The starting design was a 64-residue minibinder whose two helices lay against one helix of a YCII-related domain-containing protein from Actinomycetes. The structures and outcomes described here were predicted by a model and have not been verified by experiment.

Target sequence: MPLFAVHYTYTADTVPGRDEHRPAHRGWLADRLAEGALLTSGPYPDGSGALLVFRADDEPALRALLAEDPFARKNLITEVRVNEWLPIFGAMSEG

Starting design: SEEKLREIRMLEQIIRGLTNALIYLLREYGPDSEDYKEVRPRIIRFIRRRRRRLGEVIEEYINS

Backbone model:
Amino acid sequence: MPLFAVHYTYTADTVPGRDEHRPAHRGWLADRLAEGALLTSGPYPDGSGALLVFRADDEPALRALLAEDPFARKNLITEVRVNEWLPIFGAMSEG
Amino acid sequence: SEEKLREIRMLEQIIRGLTNALIYLLREYGPDSEDYKEVRPRIIRFIRRRRRRLGEVIEEYINS
């Protein structure tokens, strides 16, 4: 099952909404971790976005899943970029 | 079987990820944060269930 690098882009106008909905968003992330679909995620320190690494059958299936993120449902993500990704070096490499 | 060994590796990764998320929330917001009062117990339950399954898969592999 392929891995995908997902980049969320945030803008300053969505800070209050993201603050309000962050617990729900983090609950959704925990659910994806428990399922094995999410490998890791975190915001960029400058507030410009976040990186998420997902396991999914294909990009359409992944984008359908991402639409259920509370941040996506509330239109708090300016752009979602998705690239298939190969973990060759590091702890996420499975050999 | 290789399937059971792959499941063991996957469960270990899931448990580590959930544990790290829990540690982050505890450090940043404390054990009593109202905003995360539902999320923290859910993560703890996930960890407990995955640890139980991990023990089961290891035993199944050894006894196979």
């Amino acid at each position: 099952m392929p891995l995908f690098a997902v980049h969320y882009t945030y803008t300053a106008d969505t800070v209050p909404g993201r603050d309000e909905h962050r617990p729900a968003h983090r609950g959704w992330l925990a659910d994806r971790l428990a399922e094995g679909a999410l490998l890791t995620s975190g915001p960029y320190p400058d507030g410009s976005g976040a990186l998420l690494v997902f396991r999914a059958d294909d990009e359409p299936a992944l984008r359908a899943l991402l639409a259920e993120d509370p941040f996506a449902r509330k239109n708090l993500i300016t752009e979602v970029r998705v690239n298939e990704w190969l973990p060759i070096f590091g702890a996420m490499s499975e050999g | 079987s290789e399937e059971k060994l792959r499941e063991i590796r996957m469960l270990e990764q899931i448990i580590r990820g959930l544990t790290n998320a829990l540690i982050y929330l505890l450090r940043e917001y404390g054990p009593d944060s109202e905003d995360y009062k539902e999320v923290r117990p859910r993560i703890i339950r996930f960890i407990r269930r995955r640890r139980r399954r991990l023990g089961e898969v290891i035993e199944e592999y050894i006894n196979s």

On the binder's first helix, I14 rested against target A34 and the loop residue G36, L18 met target L33 and A34, and Y29 hydrogen-bonded to target R26. On its second helix, D35 and Y36 covered target P23, with Y36 also touching and hydrogen-bonding to target R26. Binder V39 lay over target G27, and binder I43 over target A30. Binder R42 formed a salt bridge with target D31 and a hydrogen bond to the G27 backbone. Further along, binder F46 leaned on target D31 and A34, and binder R50 hydrogen-bonded to the A34 backbone.

Each candidate was made by swapping binder residues in the reference, meaning the best design up to that point.

## Candidate 1: E28D and R42V

The swaps E28D and R42V gave a candidate far inferior by the score, and neither was kept. Binder E28 had made no stable contact, whereas R42 had reached target G27 and D31. The model could not place the new binder reliably. Valine cannot form arginine's salt bridge or hydrogen bond, and the starting interface may have had too little else to compensate.

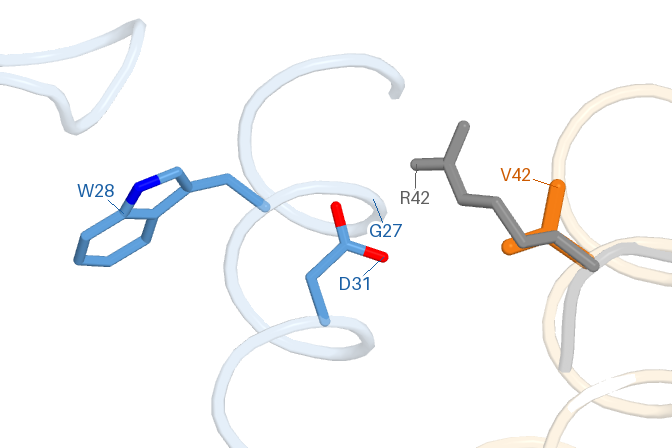
R42V is shown near target G27, W28 and D31, with the old side chain gray, the new one orange and the target's residues blue. Only one of the repeated predictions is pictured each time, with dashes for its possible hydrogen bonds; only those that persist from model to model count as bonds in the text.

## Candidate 2: L25N, F46H and I58T

With L25N, F46H and I58T, the design was superior by the score and became the reference. Binder L25 had only grazed target R26, but N25 hydrogen-bonded to it. Binder H46 kept a ring against target D31 and A34, reached A30 and added a hydrogen bond to D31. Position 58 stayed off the interface. Elsewhere, binder Y36 lost its contacts, while binder L18 gained target A30, E28 a salt bridge with target R26, and E38 contact with target P23. Giving charged target residues polar partners plausibly helped, though no swap was tested alone.

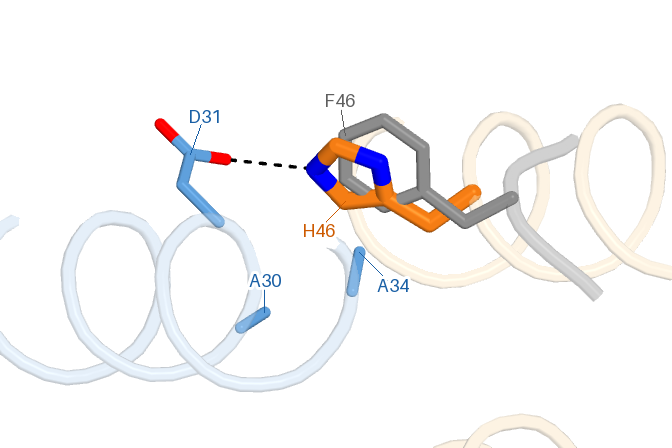
F46H is shown with target A30, D31 and A34.

## Candidate 3: E12Q and R42V

Combining E12Q with R42V proved inferior by the score, so the reference stood. Binder position 12 made no lasting contact in either form. V42 merely brushed target G27, A30 and D31, and the loss of arginine's salt bridge and backbone hydrogen bond, with nothing gained elsewhere, was the likely cost in this setting.

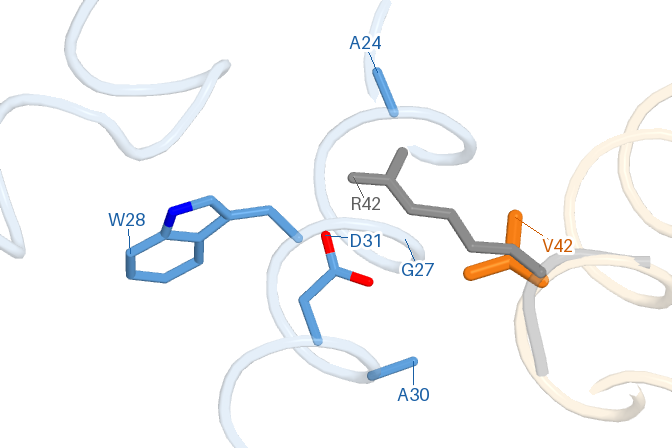
R42V is shown with target A24, G27, W28, A30 and D31.

## Candidate 4: L18W and E28Q

The candidate carrying L18W and E28Q was far inferior by the score and was dropped. Binder L18 had fitted against target A30, L33 and A34, and binder E28 had paired with target R26. No dependable arrangement emerged after the swaps. Tryptophan may have been too bulky for that patch, and glutamine lacks the charge for a salt bridge.

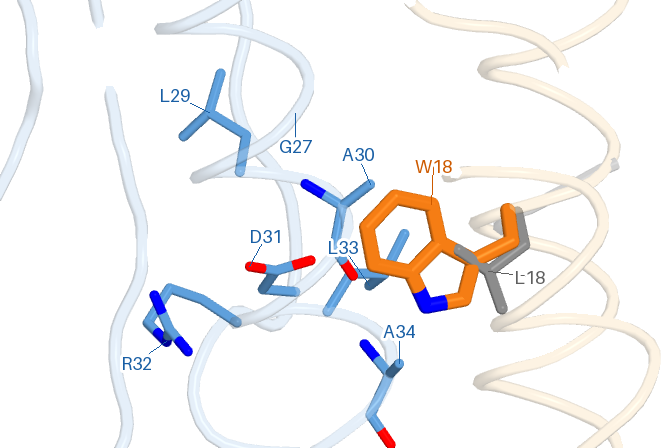
L18W, with the variant laid onto the earlier design's pose, is shown among target residues including A30, L33 and A34.

## Candidate 5: N25R and Y29N

N25R and Y29N left the design far inferior by the score and were discarded. Binder N25 had hydrogen-bonded to target R26, while Y29 had lightly touched target R22, P23 and R26. The candidate's placement was uncertain, possibly because a hydrogen-bond acceptor facing target R26 had become a repelling positive charge.

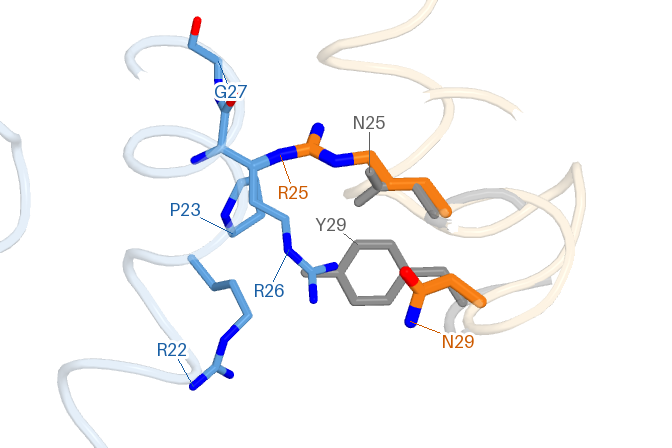
N25R and Y29N are shown with target R22, P23, R26 and G27.

## Candidate 6: E28D and P41R

Together, E28D and P41R were superior by the score, and both were carried forward. The shorter D28 lost the salt bridge with target R26, and position 41 had no stable contact before or after. Binder Y36 and V39 gained target P23 as E38 left it, binder L18 lost target A30, and binder N25 lost its hydrogen bond. These contacts did not explain the gain. Removing a proline, which interrupts helical hydrogen bonding, may have steadied the second helix.

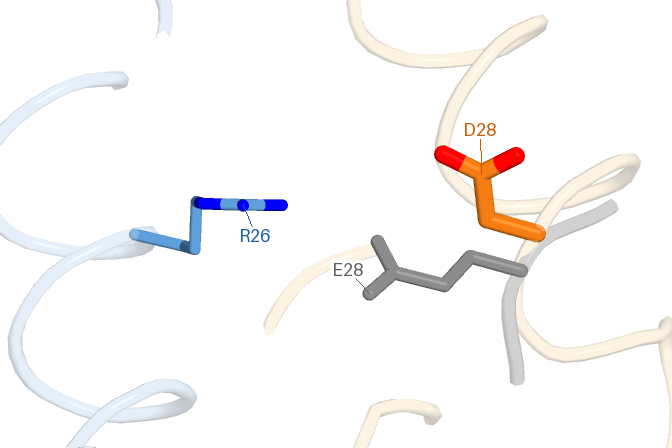
E28D is shown with target R26.

## Candidate 7: K4L and L26R

K4L and L26R produced a design superior by the score, which became the reference. Neither binder position held a contact with the target, before or after. However, binder N25 recovered its hydrogen bond to the target's R26, binder Y29 settled against that same arginine, and binder R42 hydrogen-bonded to the target G27 backbone. The benefit was presumably indirect.

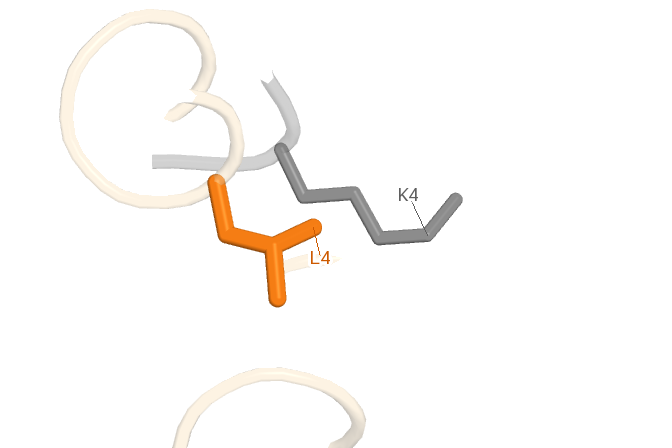
K4L is shown, with no target residue close enough to be drawn.

## Candidate 8: R42V and I62L

By the score, R42V with I62L was about level with the reference, which was retained. V42 still lay on target G27 but gave up the backbone hydrogen bond and the salt bridge with target D31. Binder position 62 remained off the interface. Arginine seemed more dispensable in this background, although the contacts did not show why.

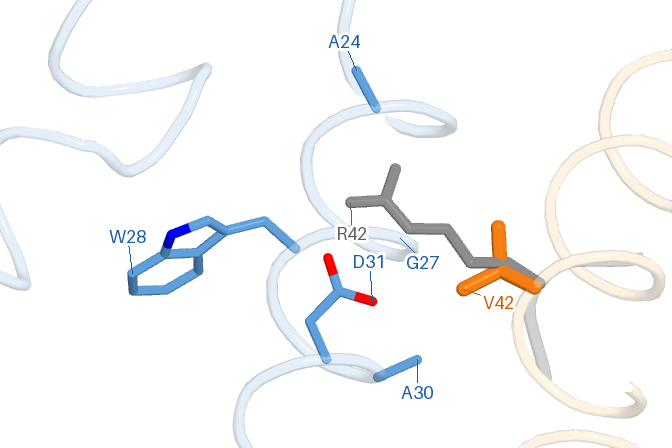
R42V is shown beside target A24, G27, W28, A30 and D31.

## Candidate 9: L18Y and Y29V

The pair L18Y and Y29V was far inferior by the score and was set aside. In the reference, binder L18 touched target L33 and A34, and binder Y29 lay against target R26. The model found no convincing fit for the candidate. A large ring at 18 may have crowded the target helix, while valine at 29 may have fallen short of the arginine.

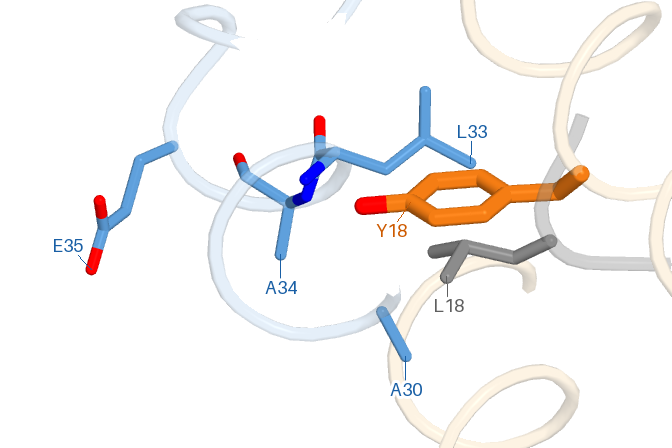
L18Y is shown with target A30, L33, A34 and E35.

## Candidate 10: L18M and Y24E

Swapping in L18M and Y24E made the design far inferior by the score, leaving the reference unchanged. M18 kept leucine's contacts with target L33 and A34 and added A30, while E24 lost tyrosine's faint contact with target R26. Such modest changes did not account for so large a decline.

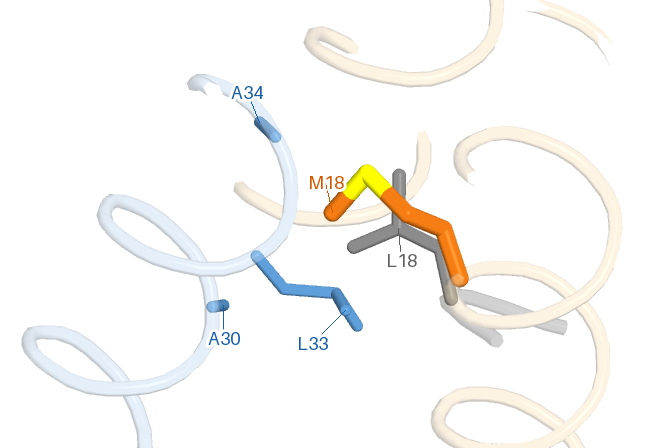
L18M is shown with target A30, L33 and A34.

## Candidate 11: L18Y and R42G

L18Y with R42G was far inferior by the score and was not adopted. Y18 left target L33 to lie on A30, D31 and A34, hydrogen-bonding to D31, while G42 retained none of arginine's contacts. The binder shifted, bringing its A21 and Y24 onto target R26, taking its Y29 and V39 off that residue, and parting its D35 from target P23. The new contacts apparently did not repay those lost, and glycine may also have loosened the helix.

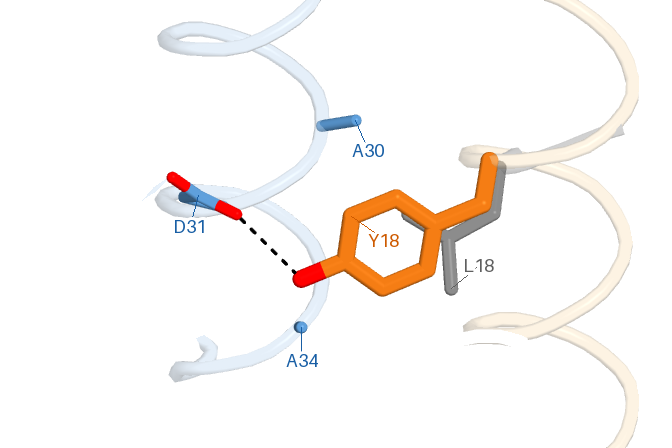
L18Y, with the old binder laid onto the new pose, is shown with target A30, D31 and A34.

## Candidate 12: Q13F and L18Y

A candidate bearing Q13F and L18Y was far inferior by the score, and the reference stayed. Binder Q13 had not engaged the target, whereas L18 had met target L33 and A34. No reliable complex was predicted. Tyrosine at 18 was common to several poor candidates and was thus the likelier cause, though it was never tested alone.

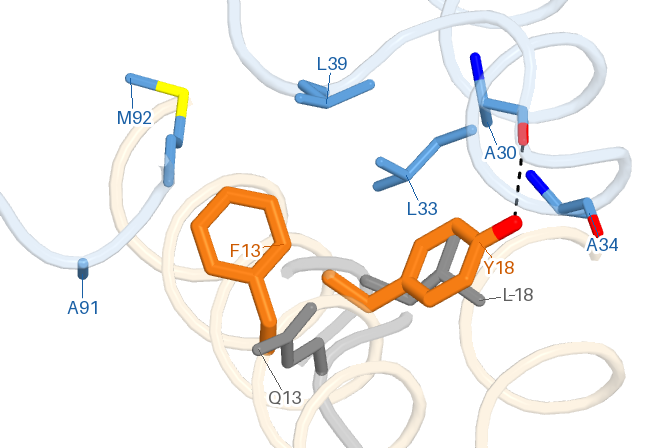
L18Y and Q13F are shown with target A30, L33, A34, L39, A91 and M92.

## Candidate 13: Y24F and R42M

After Y24F and R42M, the design was far inferior by the score and was dropped. The binder sat differently, with M42 against target A24, G27 and W28, no salt bridge from that position to D31, and F24 no longer grazing target R26. A long, uncharged side chain at 42 may have favored this other placement.

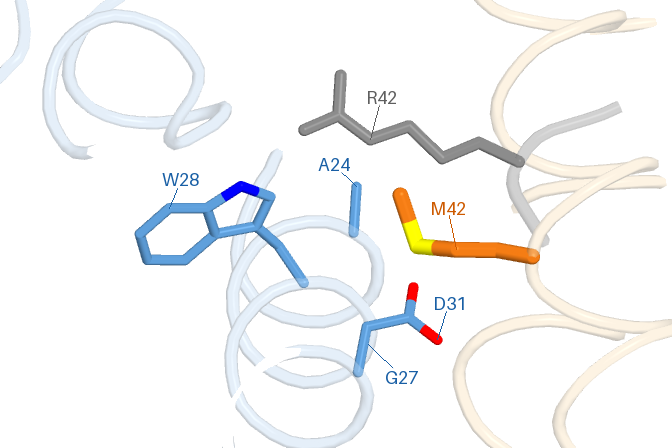
R42M, with the old binder laid onto the new pose, is shown with target A24, G27, W28 and D31.

## Candidate 14: I14M and I43M

The swaps I14M and I43M were far inferior by the score and were not kept. Binder I14 had rested on target A34, but M14 only skimmed target L33 through G36. Binder M43 made firmer contact with target A30 than isoleucine had. Looser packing at 14 may have outweighed that gain.

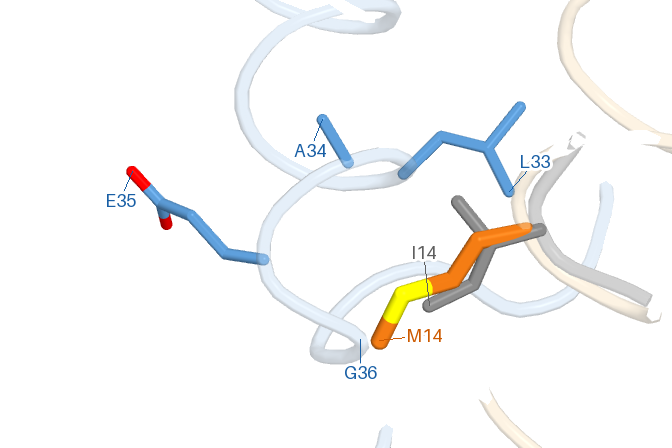
I14M is shown with target L33, A34, E35 and G36.

## Candidate 15: R42V and H46N

Pairing R42V with H46N was superior by the score and gave a new reference. V42 stayed on target G27 without arginine's polar bonds. N46 covered less of the target than histidine but kept the hydrogen bond to D31 and the contact with A34. Meanwhile, binder R45 formed a salt bridge with target D31, and binder E38 returned to target P23. This handover to R45, not seen in earlier R42V candidates, may explain why valine suited this one.

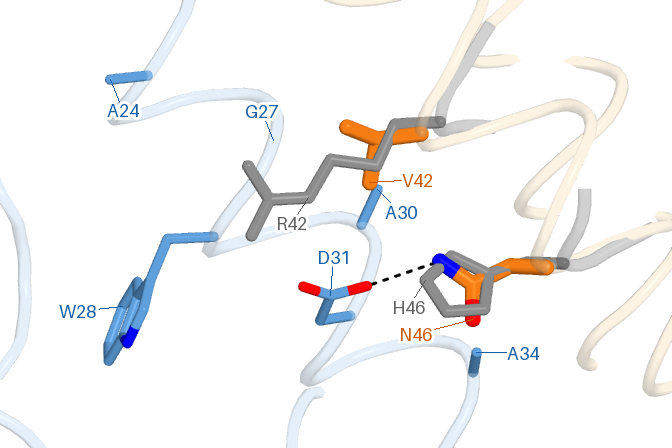
H46N and R42V are shown with target A24, G27, W28, A30, D31 and A34.

## Candidate 16: V39M and V42H

V39M and V42H yielded a candidate far inferior by the score, so both valines stayed. Binder V39 had touched target P23 and R26, and V42 had covered target G27. The new binder could not be positioned with confidence, perhaps because the replacements fitted poorly where the helices ran close.

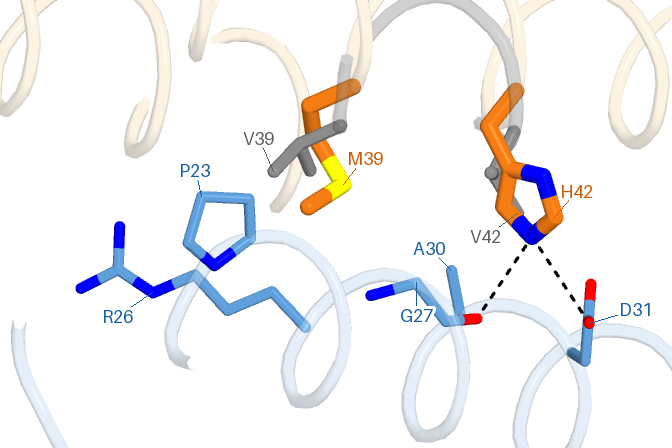
V39M and V42H are shown with target P23, R26, G27, A30 and D31.

## Candidate 17: E38R and V39D

With E38R and V39D, the result was far inferior by the score and was discarded. Both original residues had contacted target P23, and V39 also target R26. No trustworthy placement remained. Aspartate probably put a charge where nonpolar packing was needed, and the charge reversal at 38 may have contributed.

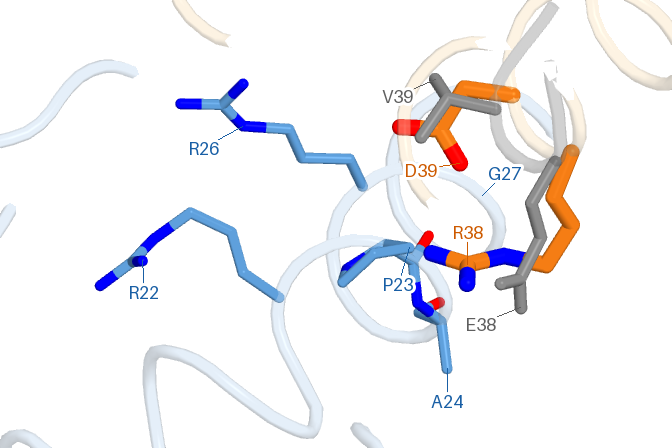
V39D and E38R, with the variant laid onto the earlier design's pose, are shown with target R22, P23, A24, R26 and G27.

## Candidate 18: N25F and N46H

N25F and N46H were far inferior by the score, and the reference held. Binder N25 had hydrogen-bonded to target R26 and binder N46 to target D31, but the candidate's position was left unresolved. Since earlier references had tolerated histidine at 46, suspicion fell on the bulky, nonpolar F25, although histidine may also have been less suitable beside V42.

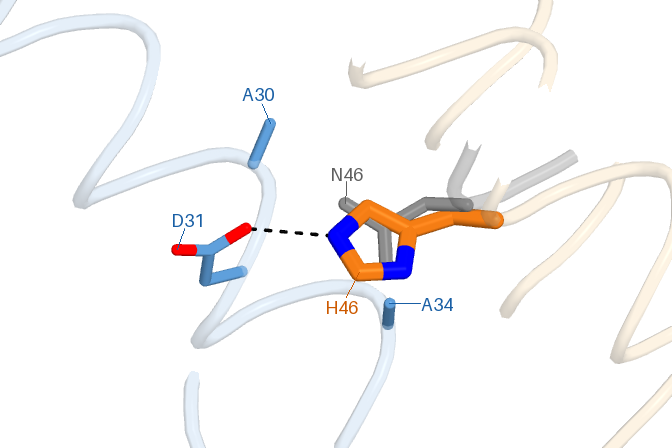
N46H is shown with target A30, D31 and A34.

## The final design and what the target favors

Candidate 15 was the best overall, far superior to the start by the score, and its interface was predicted with confidence. It carried K4L, L25N, L26R, E28D, P41R, R42V, F46N and I58T.

Final design: SEELLREIRMLEQIIRGLTNALIYNRRDYGPDSEDYKEVRRVIIRNIRRRRRRLGEVTEEYINS

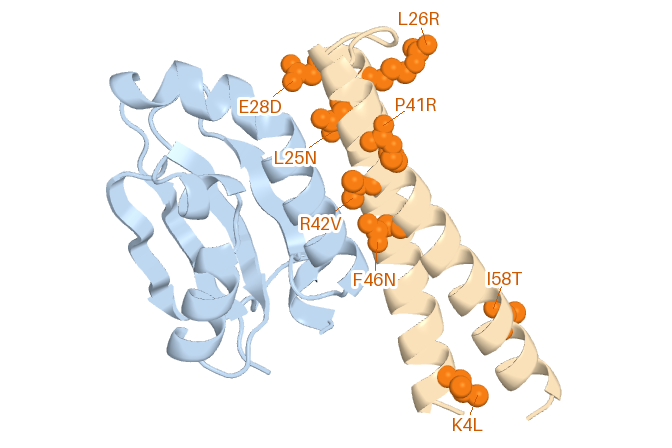
The whole final complex is shown with the target pale blue, the binder pale orange and the side chains that differ from the start as orange spheres.

The predictions favored compact aliphatic side chains along the target helix: binder I14 on target A34, L18 on target A30, L33 and A34, V39 on target P23 and R26, and V42 on target G27. Binder D35 and E38 bordered target P23, and binder R50 lay against target A34.

They also favored polar partners for the two charged residues central to the site. Target R26 received a hydrogen bond from binder N25, packing from Y29 and, in the final model, a salt bridge from D28 that had been absent when that swap first entered. Target D31 was met by binder N46 and R45, and giving up arginine at 42 accompanied a gain only when R45 took over its salt bridge.

Because swaps were made in groups, lessons about single positions remain inferences. On that basis, the predictions favored a second helix free of proline, and argued against aromatic rings at binder position 18, a positive or aromatic residue at 25, a negative charge at 39, glycine or histidine at 42, and methionine at 14, 18, 39 or 42.